# Designing a nanobody against a Streptomyces RidA protein

The target is a RidA family protein from an unclassified Streptomyces.

Target sequence: MSGGPVFTSGQGPLDPATNEMPADFAAQATRVLSNLVAVFEAAGSSKDRIVKCTCYLSDRKNFPEFNRVYREFFADCSPLPARTTVVAQLVREGVLVEIDAVAEV

Starting nanobody, numbered sequentially along the chain: EVQLVESGGGLVQPGGSLRLSCAASGRTFSKYFMGWFRQAPGQEREFVALIFFLGSVTDYSDSAKGRFTISRDNAKNTVYLQMNSLKPEDTGVYFCAADSSGTYKVDYWGQGTQVTVSS

Structure prediction before any mutation:
């Protein structure tokens, strides 16, 4: 262990190389989770070391689909990260989902 | 190790369809996000499609969305790309990809199958 947990800022659905984002919810959620893991990997962690995710949805109607994407994304992890999900007005236009998280190193 | 072998490429006219297959062998296929990437002459490999472990969640590039469909059959260790309404811009080598983290950083590549769309 290299000195305690790593915390991310909120990760949105933008492709970091192109600054584009998909329009549909499942694709946005996929990109957010992928961006999150990439940040942790750069910090010396990994997907299976994520312990907590705080998830922000723009519309509660997306929760069932979010739950499906999240659970399948982490299906190879045991245990799954602890999760809090809330509805919030997100700052950037078109963003449907944002996640911040904590991982061990 | 996972070995990936693509098939189904070929020459097709604009507007036509092709179905690519990727047979996987080796370690547990069901633990990988599977995907397709392509490389046109003089270009870098670009993302086309990704499918999650159980096959119920997919992601597509903007150029593929609405025309291409990724699917997987975990019992046969196979992933597919159904490509419809093909355009000359779709020409390239299509690579099957296995990704353990879902970050689009591919752990294993196939050798590729050529798709050529021209009249």
């Amino acid at each position: 262990m290299s000195g305690g947990p790593v915390f991310t800022s909120g990760q949105g659905p933008l492709d970091p190389a192109t600054n584009e984002m998909p329009a549909d919810f499942a694709a946005q959620a996929t990109r957010v989770l992928s961006n999150l893991v990439a940040v942790f990997e750069a910090a010396g962690s990994s997907k299976d070391r994520i312990v907590k995710c705080t998830c922000y949805l723009s519309d509660r109607k997306n929760f069932p689909e979010f739950n499906r994407v999240y659970r399948e994304f982490f299906a190879d992890c045991s245990p799954l990260p602890a999760r809090t999900t809330v509805v919030a007005q997100l700052v950037r236009e078109g963003v449907l989902v944002e996640i911040d998280a904590v991982a061990e190193v | 190790e996972v070995q990936l072998v693509e098939s189904g490429g070929g020459l097709v006219q604009p507007g036509g369809s092709l179905r690519l297959s990727c047979a996987a062998s080796g370690r547990t296929f069901s633990k990988y996000f599977m995907g397709w990437f392509r490389q046109a002459p003089g270009q870098e490999r670009e993302f086309v499609a990704l499918i999650f472990f159980l096959g119920s969640v997919t992601d597509y590039s903007d150029s593929a969305k609405g025309r291409f469909t990724i699917s997987r059959d975990n019992a046969k260790n196979t992933v597919y790309l159904q490509m419809n309404s093909l355009k000359p811009e779709d020409t390239g080598v299509y690579f099957c990809a296995a990704d353990s983290s879902g970050t689009y950083k591919v752990d294993y590549w196939g050798q590729g199958t050529q798709v050529t769309v021209s009249s």

All structures here are computed, and every effect on binding comes from a calculated assessment of the interface rather than an experiment.

## The CDR2 turn and position 101 of CDR3

With asparagine in place of the nanobody's Leu54, the design scores below the starting sequence, our current lead. Leucine rests against the target's Glu72 and hydrogen-bonds to it through the backbone. The variant has no reliable predicted pose, so we can only infer that a shorter, polar side chain fits less well.

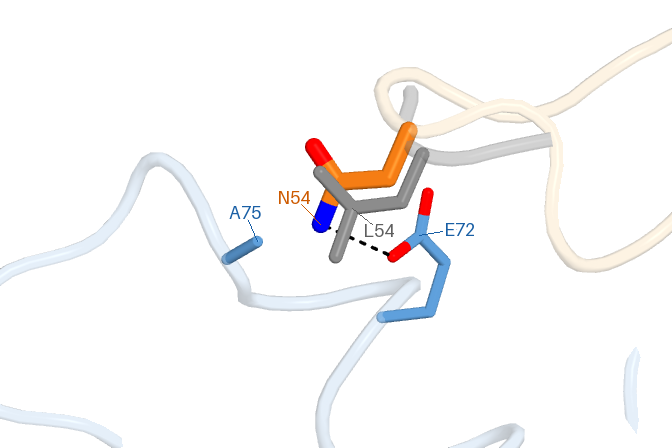
Asparagine (orange) in place of Leu54 (gray), with target residues Glu72 and Ala75 in blue. These views use one predicted model apiece and draw its polar contacts as dashes; the text follows the consensus of the predictions, so the two can differ.

Histidine in place of Ser56 also ranks lower than the current lead. Serine hydrogen-bonds to the target's Glu72, while its backbone bonds to Arg68. A ring may be too bulky to stand in for that small hydroxyl, though the model cannot place this variant with confidence.

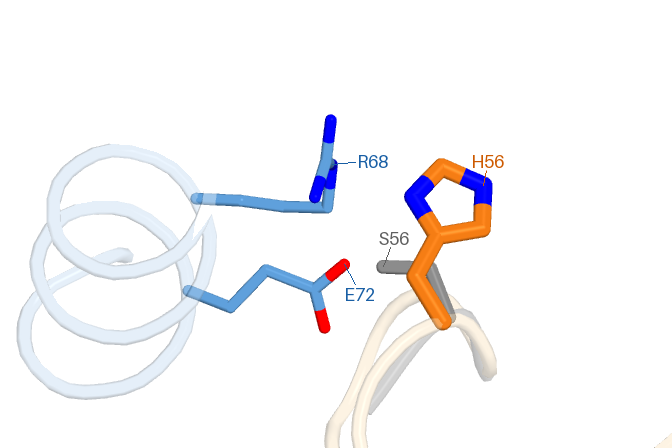
Histidine in place of Ser56, with target Arg68 and Glu72.

In CDR3, aspartate in place of Ser101 makes the nanobody less likely to bind, by the model. Serine only grazes the target's Val37, Glu41, Lys47 and Phe73. Repulsion from Glu41 is conceivable, but the new pose is too uncertain to tell.

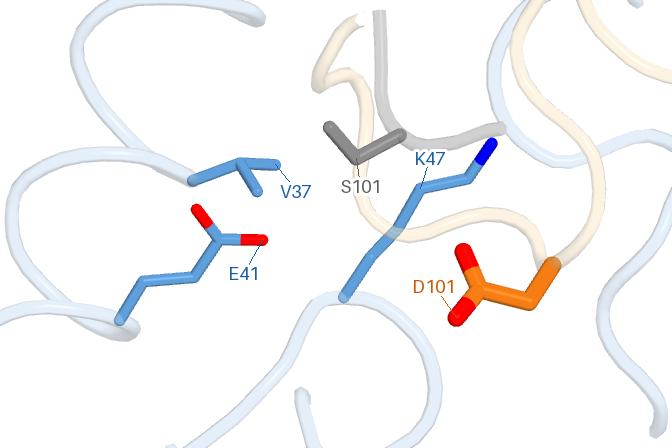
Aspartate in place of Ser101, laid onto the earlier design's pose, with target Val37, Glu41 and Lys47.

Isoleucine in place of Leu54 scores below the current lead and yields no dependable pose. It is as hydrophobic as leucine but branches closer to the backbone. Taken with the asparagine result, this suggests that leucine's shape matters beside the target's Glu72.

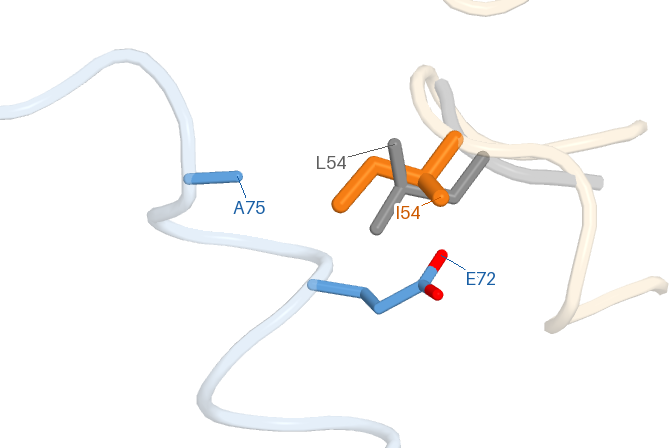
Isoleucine in place of Leu54, with target Glu72 and Ala75.

Proline in place of Ser101 ranks lower, again without a trustworthy pose. Serine's faint contacts leave little to lose, so the cost may lie in the shape of the loop, which proline constrains.

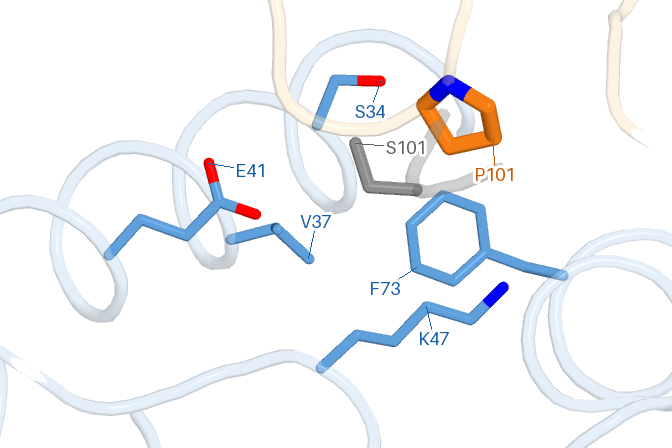
Proline in place of Ser101, with target Ser34, Val37, Glu41, Lys47 and Phe73.

## The flanks of CDR2 and neighboring CDR1

Leucine in place of Asp59 scores above the current lead and replaces it. Aspartate forms a salt bridge with the target's Arg31, whereas leucine settles against Ala26, Ala27 and Thr30. Elsewhere, the nanobody's Ser56 gains a backbone hydrogen bond to Glu72, and its Lys105 loses a salt bridge with Glu41. Covering a helical patch of small, methyl-bearing side chains appears to be worth more than those charge pairs.

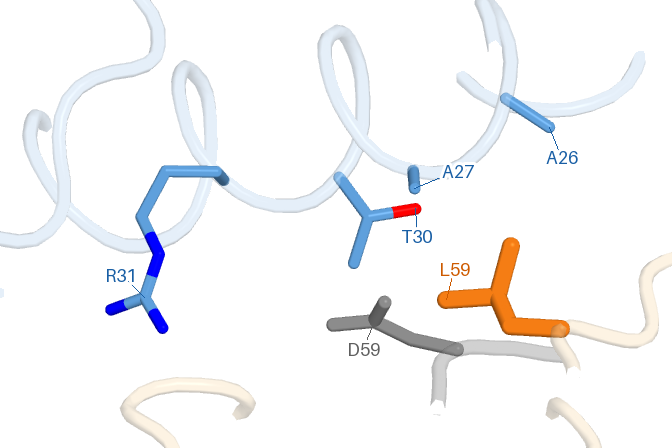
Leucine in place of Asp59, with target Ala26, Ala27, Thr30 and Arg31.

In CDR1, tyrosine in place of Phe33 ranks about level with the current lead and is not kept. Phenylalanine lies against the target's Phe73, while tyrosine hydrogen-bonds to Lys47 instead. The polar contact seems an even trade for the aromatic one.

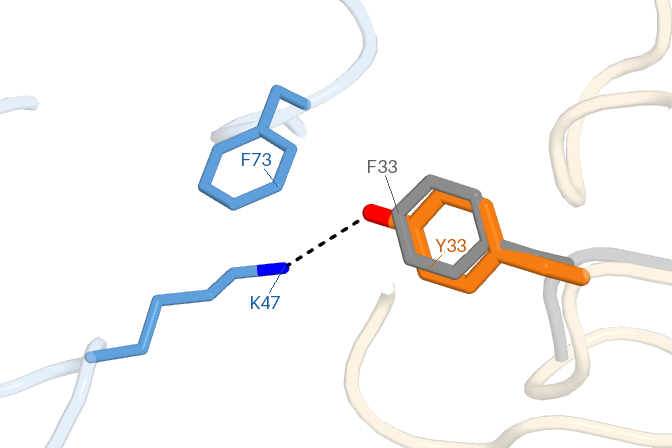
Tyrosine in place of Phe33, with target Lys47 and Phe73.

With leucine in place of Phe53, the design ranks higher and becomes the current lead, keeping Leu59. Phenylalanine contacts Ala75 and Asp76 in a target loop and makes a backbone hydrogen bond to Glu72. Leucine retains only Asp76, but the neighboring Leu54 picks up Ala75. The smaller side chain may let the CDR2 turn sit more comfortably.

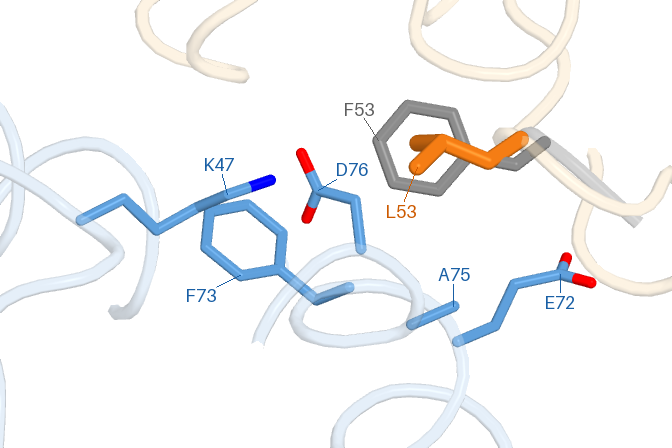
Leucine in place of Phe53, with target Lys47, Glu72, Phe73, Ala75 and Asp76.

## CDR3 along the target helix

Valine in place of Thr103 scores below the current lead. Threonine sits against the target's Val37 and Ala38, but valine merely brushes Ser34. Since the side chains are nearly the same shape, threonine's hydroxyl may help position the loop, although no hydrogen bond to the target confirms that.

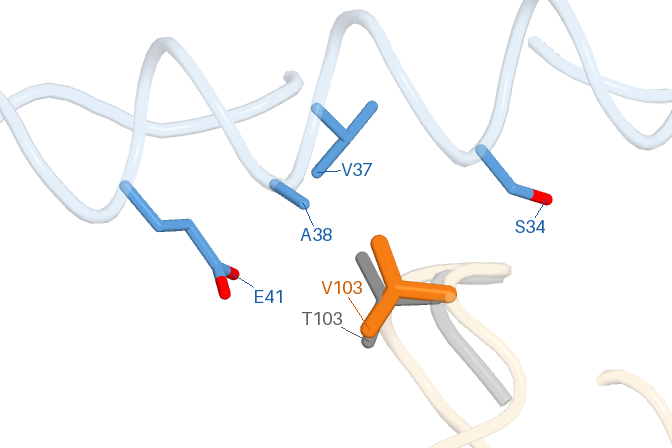
Valine in place of Thr103, with target Ser34, Val37, Ala38 and Glu41.

Tryptophan in place of Ser101 is much less likely to bind, by the model. Where serine only skims the surface, the large ring leans on the target's Lys47, and the nanobody's Tyr104 gains a hydrogen bond to Arg31. These added contacts do not explain the drop, which may reflect strain within CDR3.

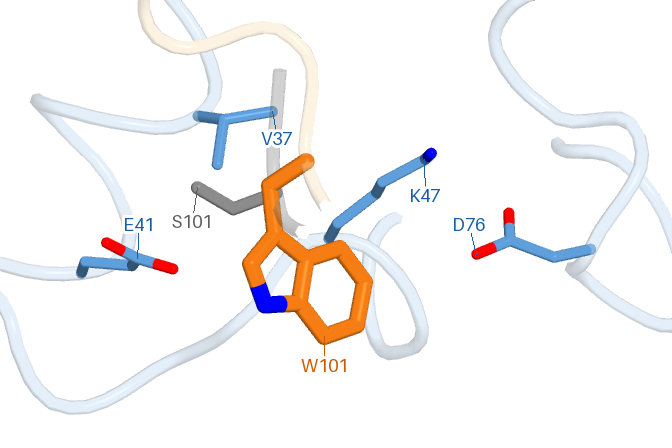
Tryptophan in place of Ser101, with target Val37, Glu41, Lys47 and Asp76.

## Side chains across CDR2

Glycine in place of Leu59 ranks lower than the current lead. Leucine's contacts with the target's Ala26, Ala27 and Thr30 vanish, and nothing stable replaces them. This suggests leucine contributes by covering the patch, beyond simply removing aspartate's charge.

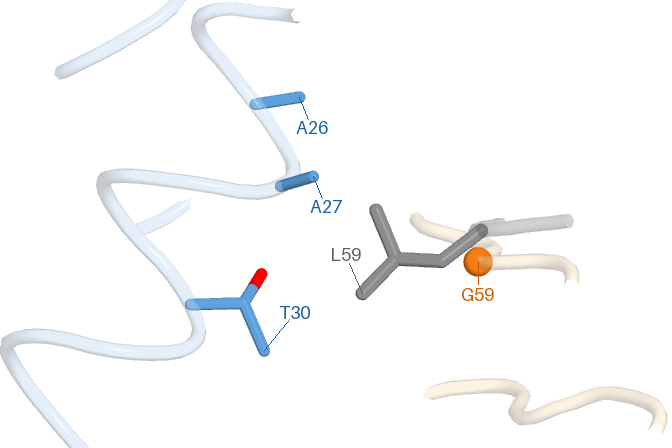
Glycine in place of Leu59, with target Ala26, Ala27 and Thr30.

A design with proline in place of Leu53 also scores below the current lead. The position's contact moves from the target's Asp76 to Glu72. The nanobody's Leu54 loses Ala75, Val57 stops resting on Glu72, and Gly102 loses its backbone hydrogen bond to Ser34. Ser101 gains one to Lys47, apparently too little to offset the disturbance.

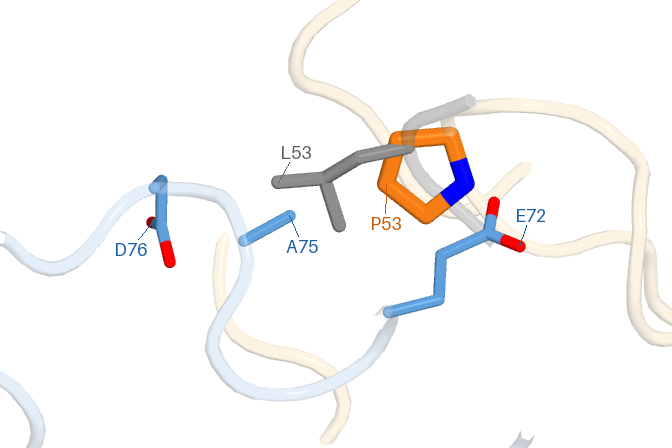
Proline in place of Leu53, with target Glu72, Ala75 and Asp76.

Tryptophan in place of Phe52 ranks far lower. Both rings contact the target's Thr30, Val69, Glu72 and Phe73, so the differences lie nearby. The nanobody's Leu53 gains a backbone hydrogen bond to Glu72, but Val57 loses Arg68, and Leu59 loses Ala26 and Ala27. The larger ring probably props its neighbors away from the surface.

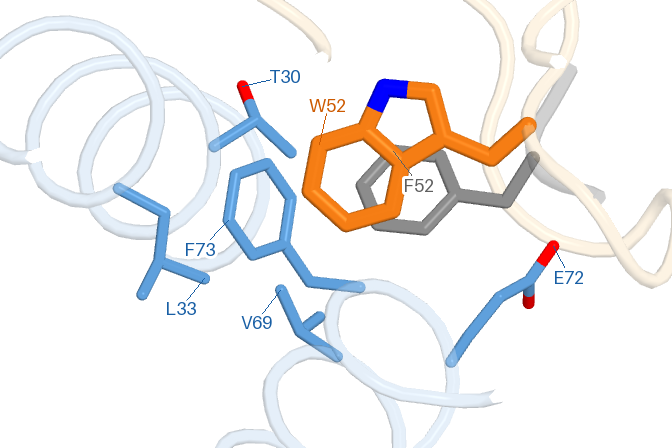
Tryptophan in place of Phe52, with target Thr30, Leu33, Val69, Glu72 and Phe73.

Leucine in place of Val57 scores far below the current lead. Valine nestles among the target's Arg68, Val69 and Glu72, with a backbone hydrogen bond to Glu72. The model finds no convincing arrangement for the variant, perhaps because a longer side chain will not fit.

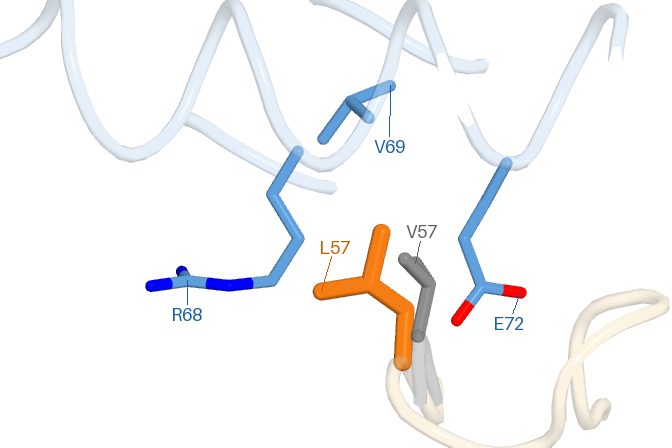
Leucine in place of Val57, with target Arg68, Val69 and Glu72.

## CDR3 and CDR2 against their helices

Leucine in place of Tyr104 scores far above the current lead and takes over, with Leu53 and Leu59 retained. Tyrosine lies against the target's Arg31 and Ser34, while leucine touches only Ser34, and the nanobody's Gly102 loses its backbone hydrogen bond to that serine. The contacts alone do not account for the gain. A compact nonpolar side chain may simply be easier to fit against this helix.

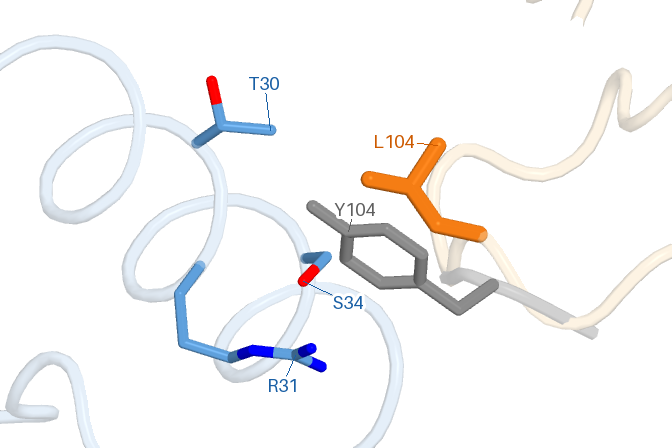
Leucine in place of Tyr104, with target Thr30, Arg31 and Ser34.

With isoleucine in place of Gly55, binding becomes far less likely, by the model. Glycine's backbone hydrogen-bonds to the target's Glu72, and the variant's pose is unresolved. Glycine allows tight turns and close approach, either of which a branched side chain could prevent.

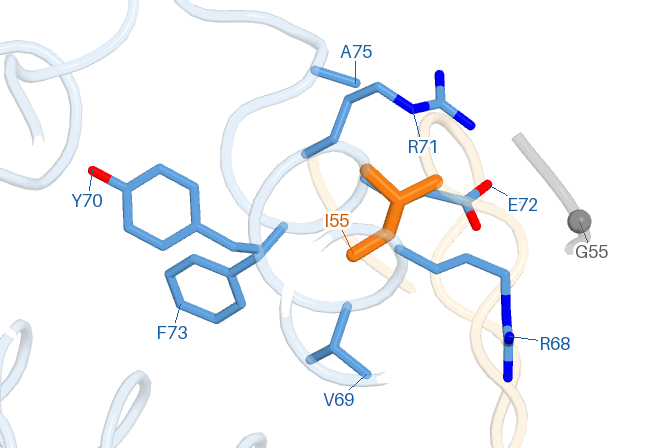
Isoleucine in place of Gly55, laid onto the earlier design's pose, with target residues including Arg68, Arg71, Glu72 and Ala75.

Threonine in place of Ser101 ranks far lower than the current lead. Both residues make only glancing contact around the target's Val37, Glu41 and Lys47, but their neighbors shift. The nanobody's Gly102 regains its bond to Ser34, and Thr103 trades Ala38 for Ser34. Leu104 loses Ser34, and Val57 loses its backbone bond to Glu72. Even an extra methyl group seems enough to unsettle the loop.

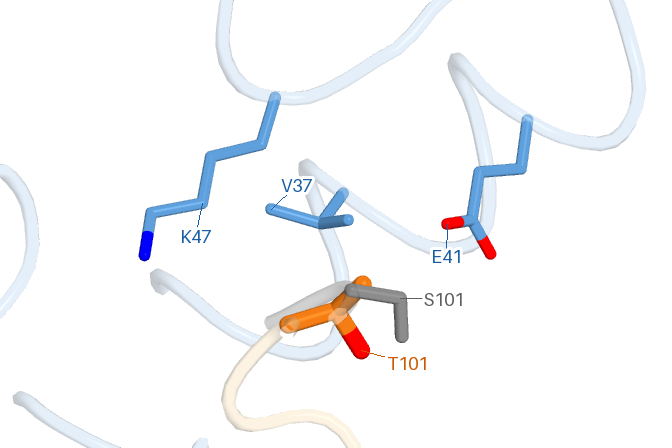
Threonine in place of Ser101, with target Val37, Glu41 and Lys47.

Proline in place of Leu59 scores far below the current lead. It keeps the target's Ala26 and Ala27 but gives up Thr30. The nanobody's framework gains contacts: Asp62 with Pro22 and the backbone of Ala23, and Lys65 with Asp24. Meanwhile, its Leu53 loses Asp76, Leu54 loses Ala75, and Gly55 loses its bond to Glu72. The nanobody appears to tilt, lifting the CDR2 turn.

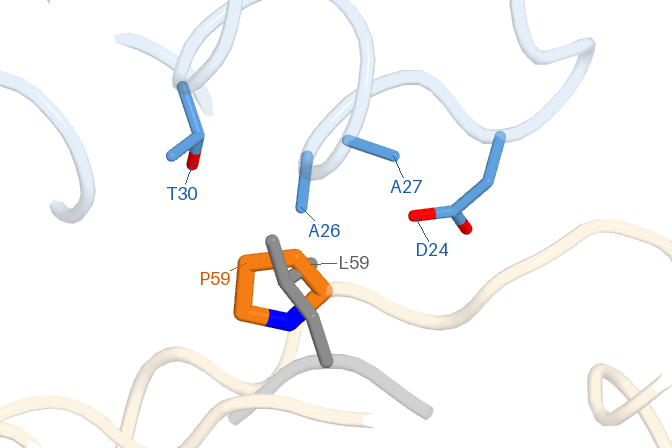
Proline in place of Leu59, with target Asp24, Ala26, Ala27 and Thr30.

## What this target wants from a binder

The best design carries three mutations, with leucine in place of Phe53, Asp59 and Tyr104. It ranks far higher than the starting nanobody, and its predicted interface is confident.

Final sequence: EVQLVESGGGLVQPGGSLRLSCAASGRTFSKYFMGWFRQAPGQEREFVALIFLLGSVTLYSDSAKGRFTISRDNAKNTVYLQMNSLKPEDTGVYFCAADSSGTLKVDYWGQGTQVTVSS

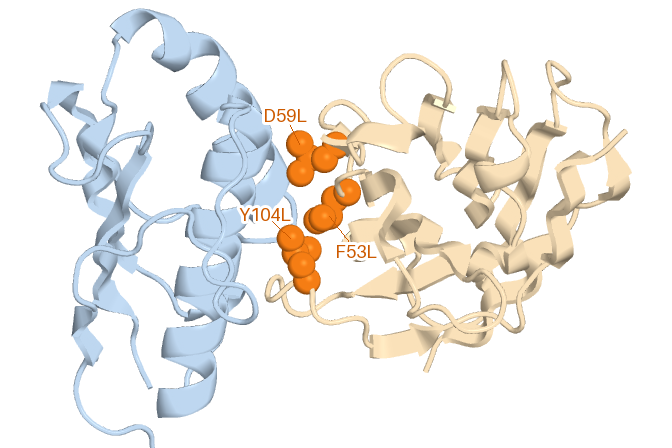
The final complex, with the target in pale blue, the nanobody in pale orange and the changed side chains as orange spheres.

The predictions favor an interface carried by CDR2. The nanobody's Leu54, Gly55, Ser56 and Val57 hydrogen-bond to the target's Glu72, largely through their backbones, and each is best left alone among the options tried. Phe52 covers the target's Thr30, Val69 and Phe73 and scores far above the larger tryptophan. On either side, leucine is preferred at position 53, beside the target's Asp76, and at 59, over Ala26, Ala27 and Thr30. Position 33 accepts phenylalanine or tyrosine.

In CDR3, the model favors serine at 101, threonine at 103 against the target's Val37, Ala38 and Glu41, and leucine at 104 against Ser34.

The predictions argue against extra bulk at 52, 55, 56, 57 and 101, proline at 53, 59 and 101, and stripping the side chain from 59. Overall, they reward well-fitted, medium-sized nonpolar side chains, even at the cost of a salt bridge or a few contacts.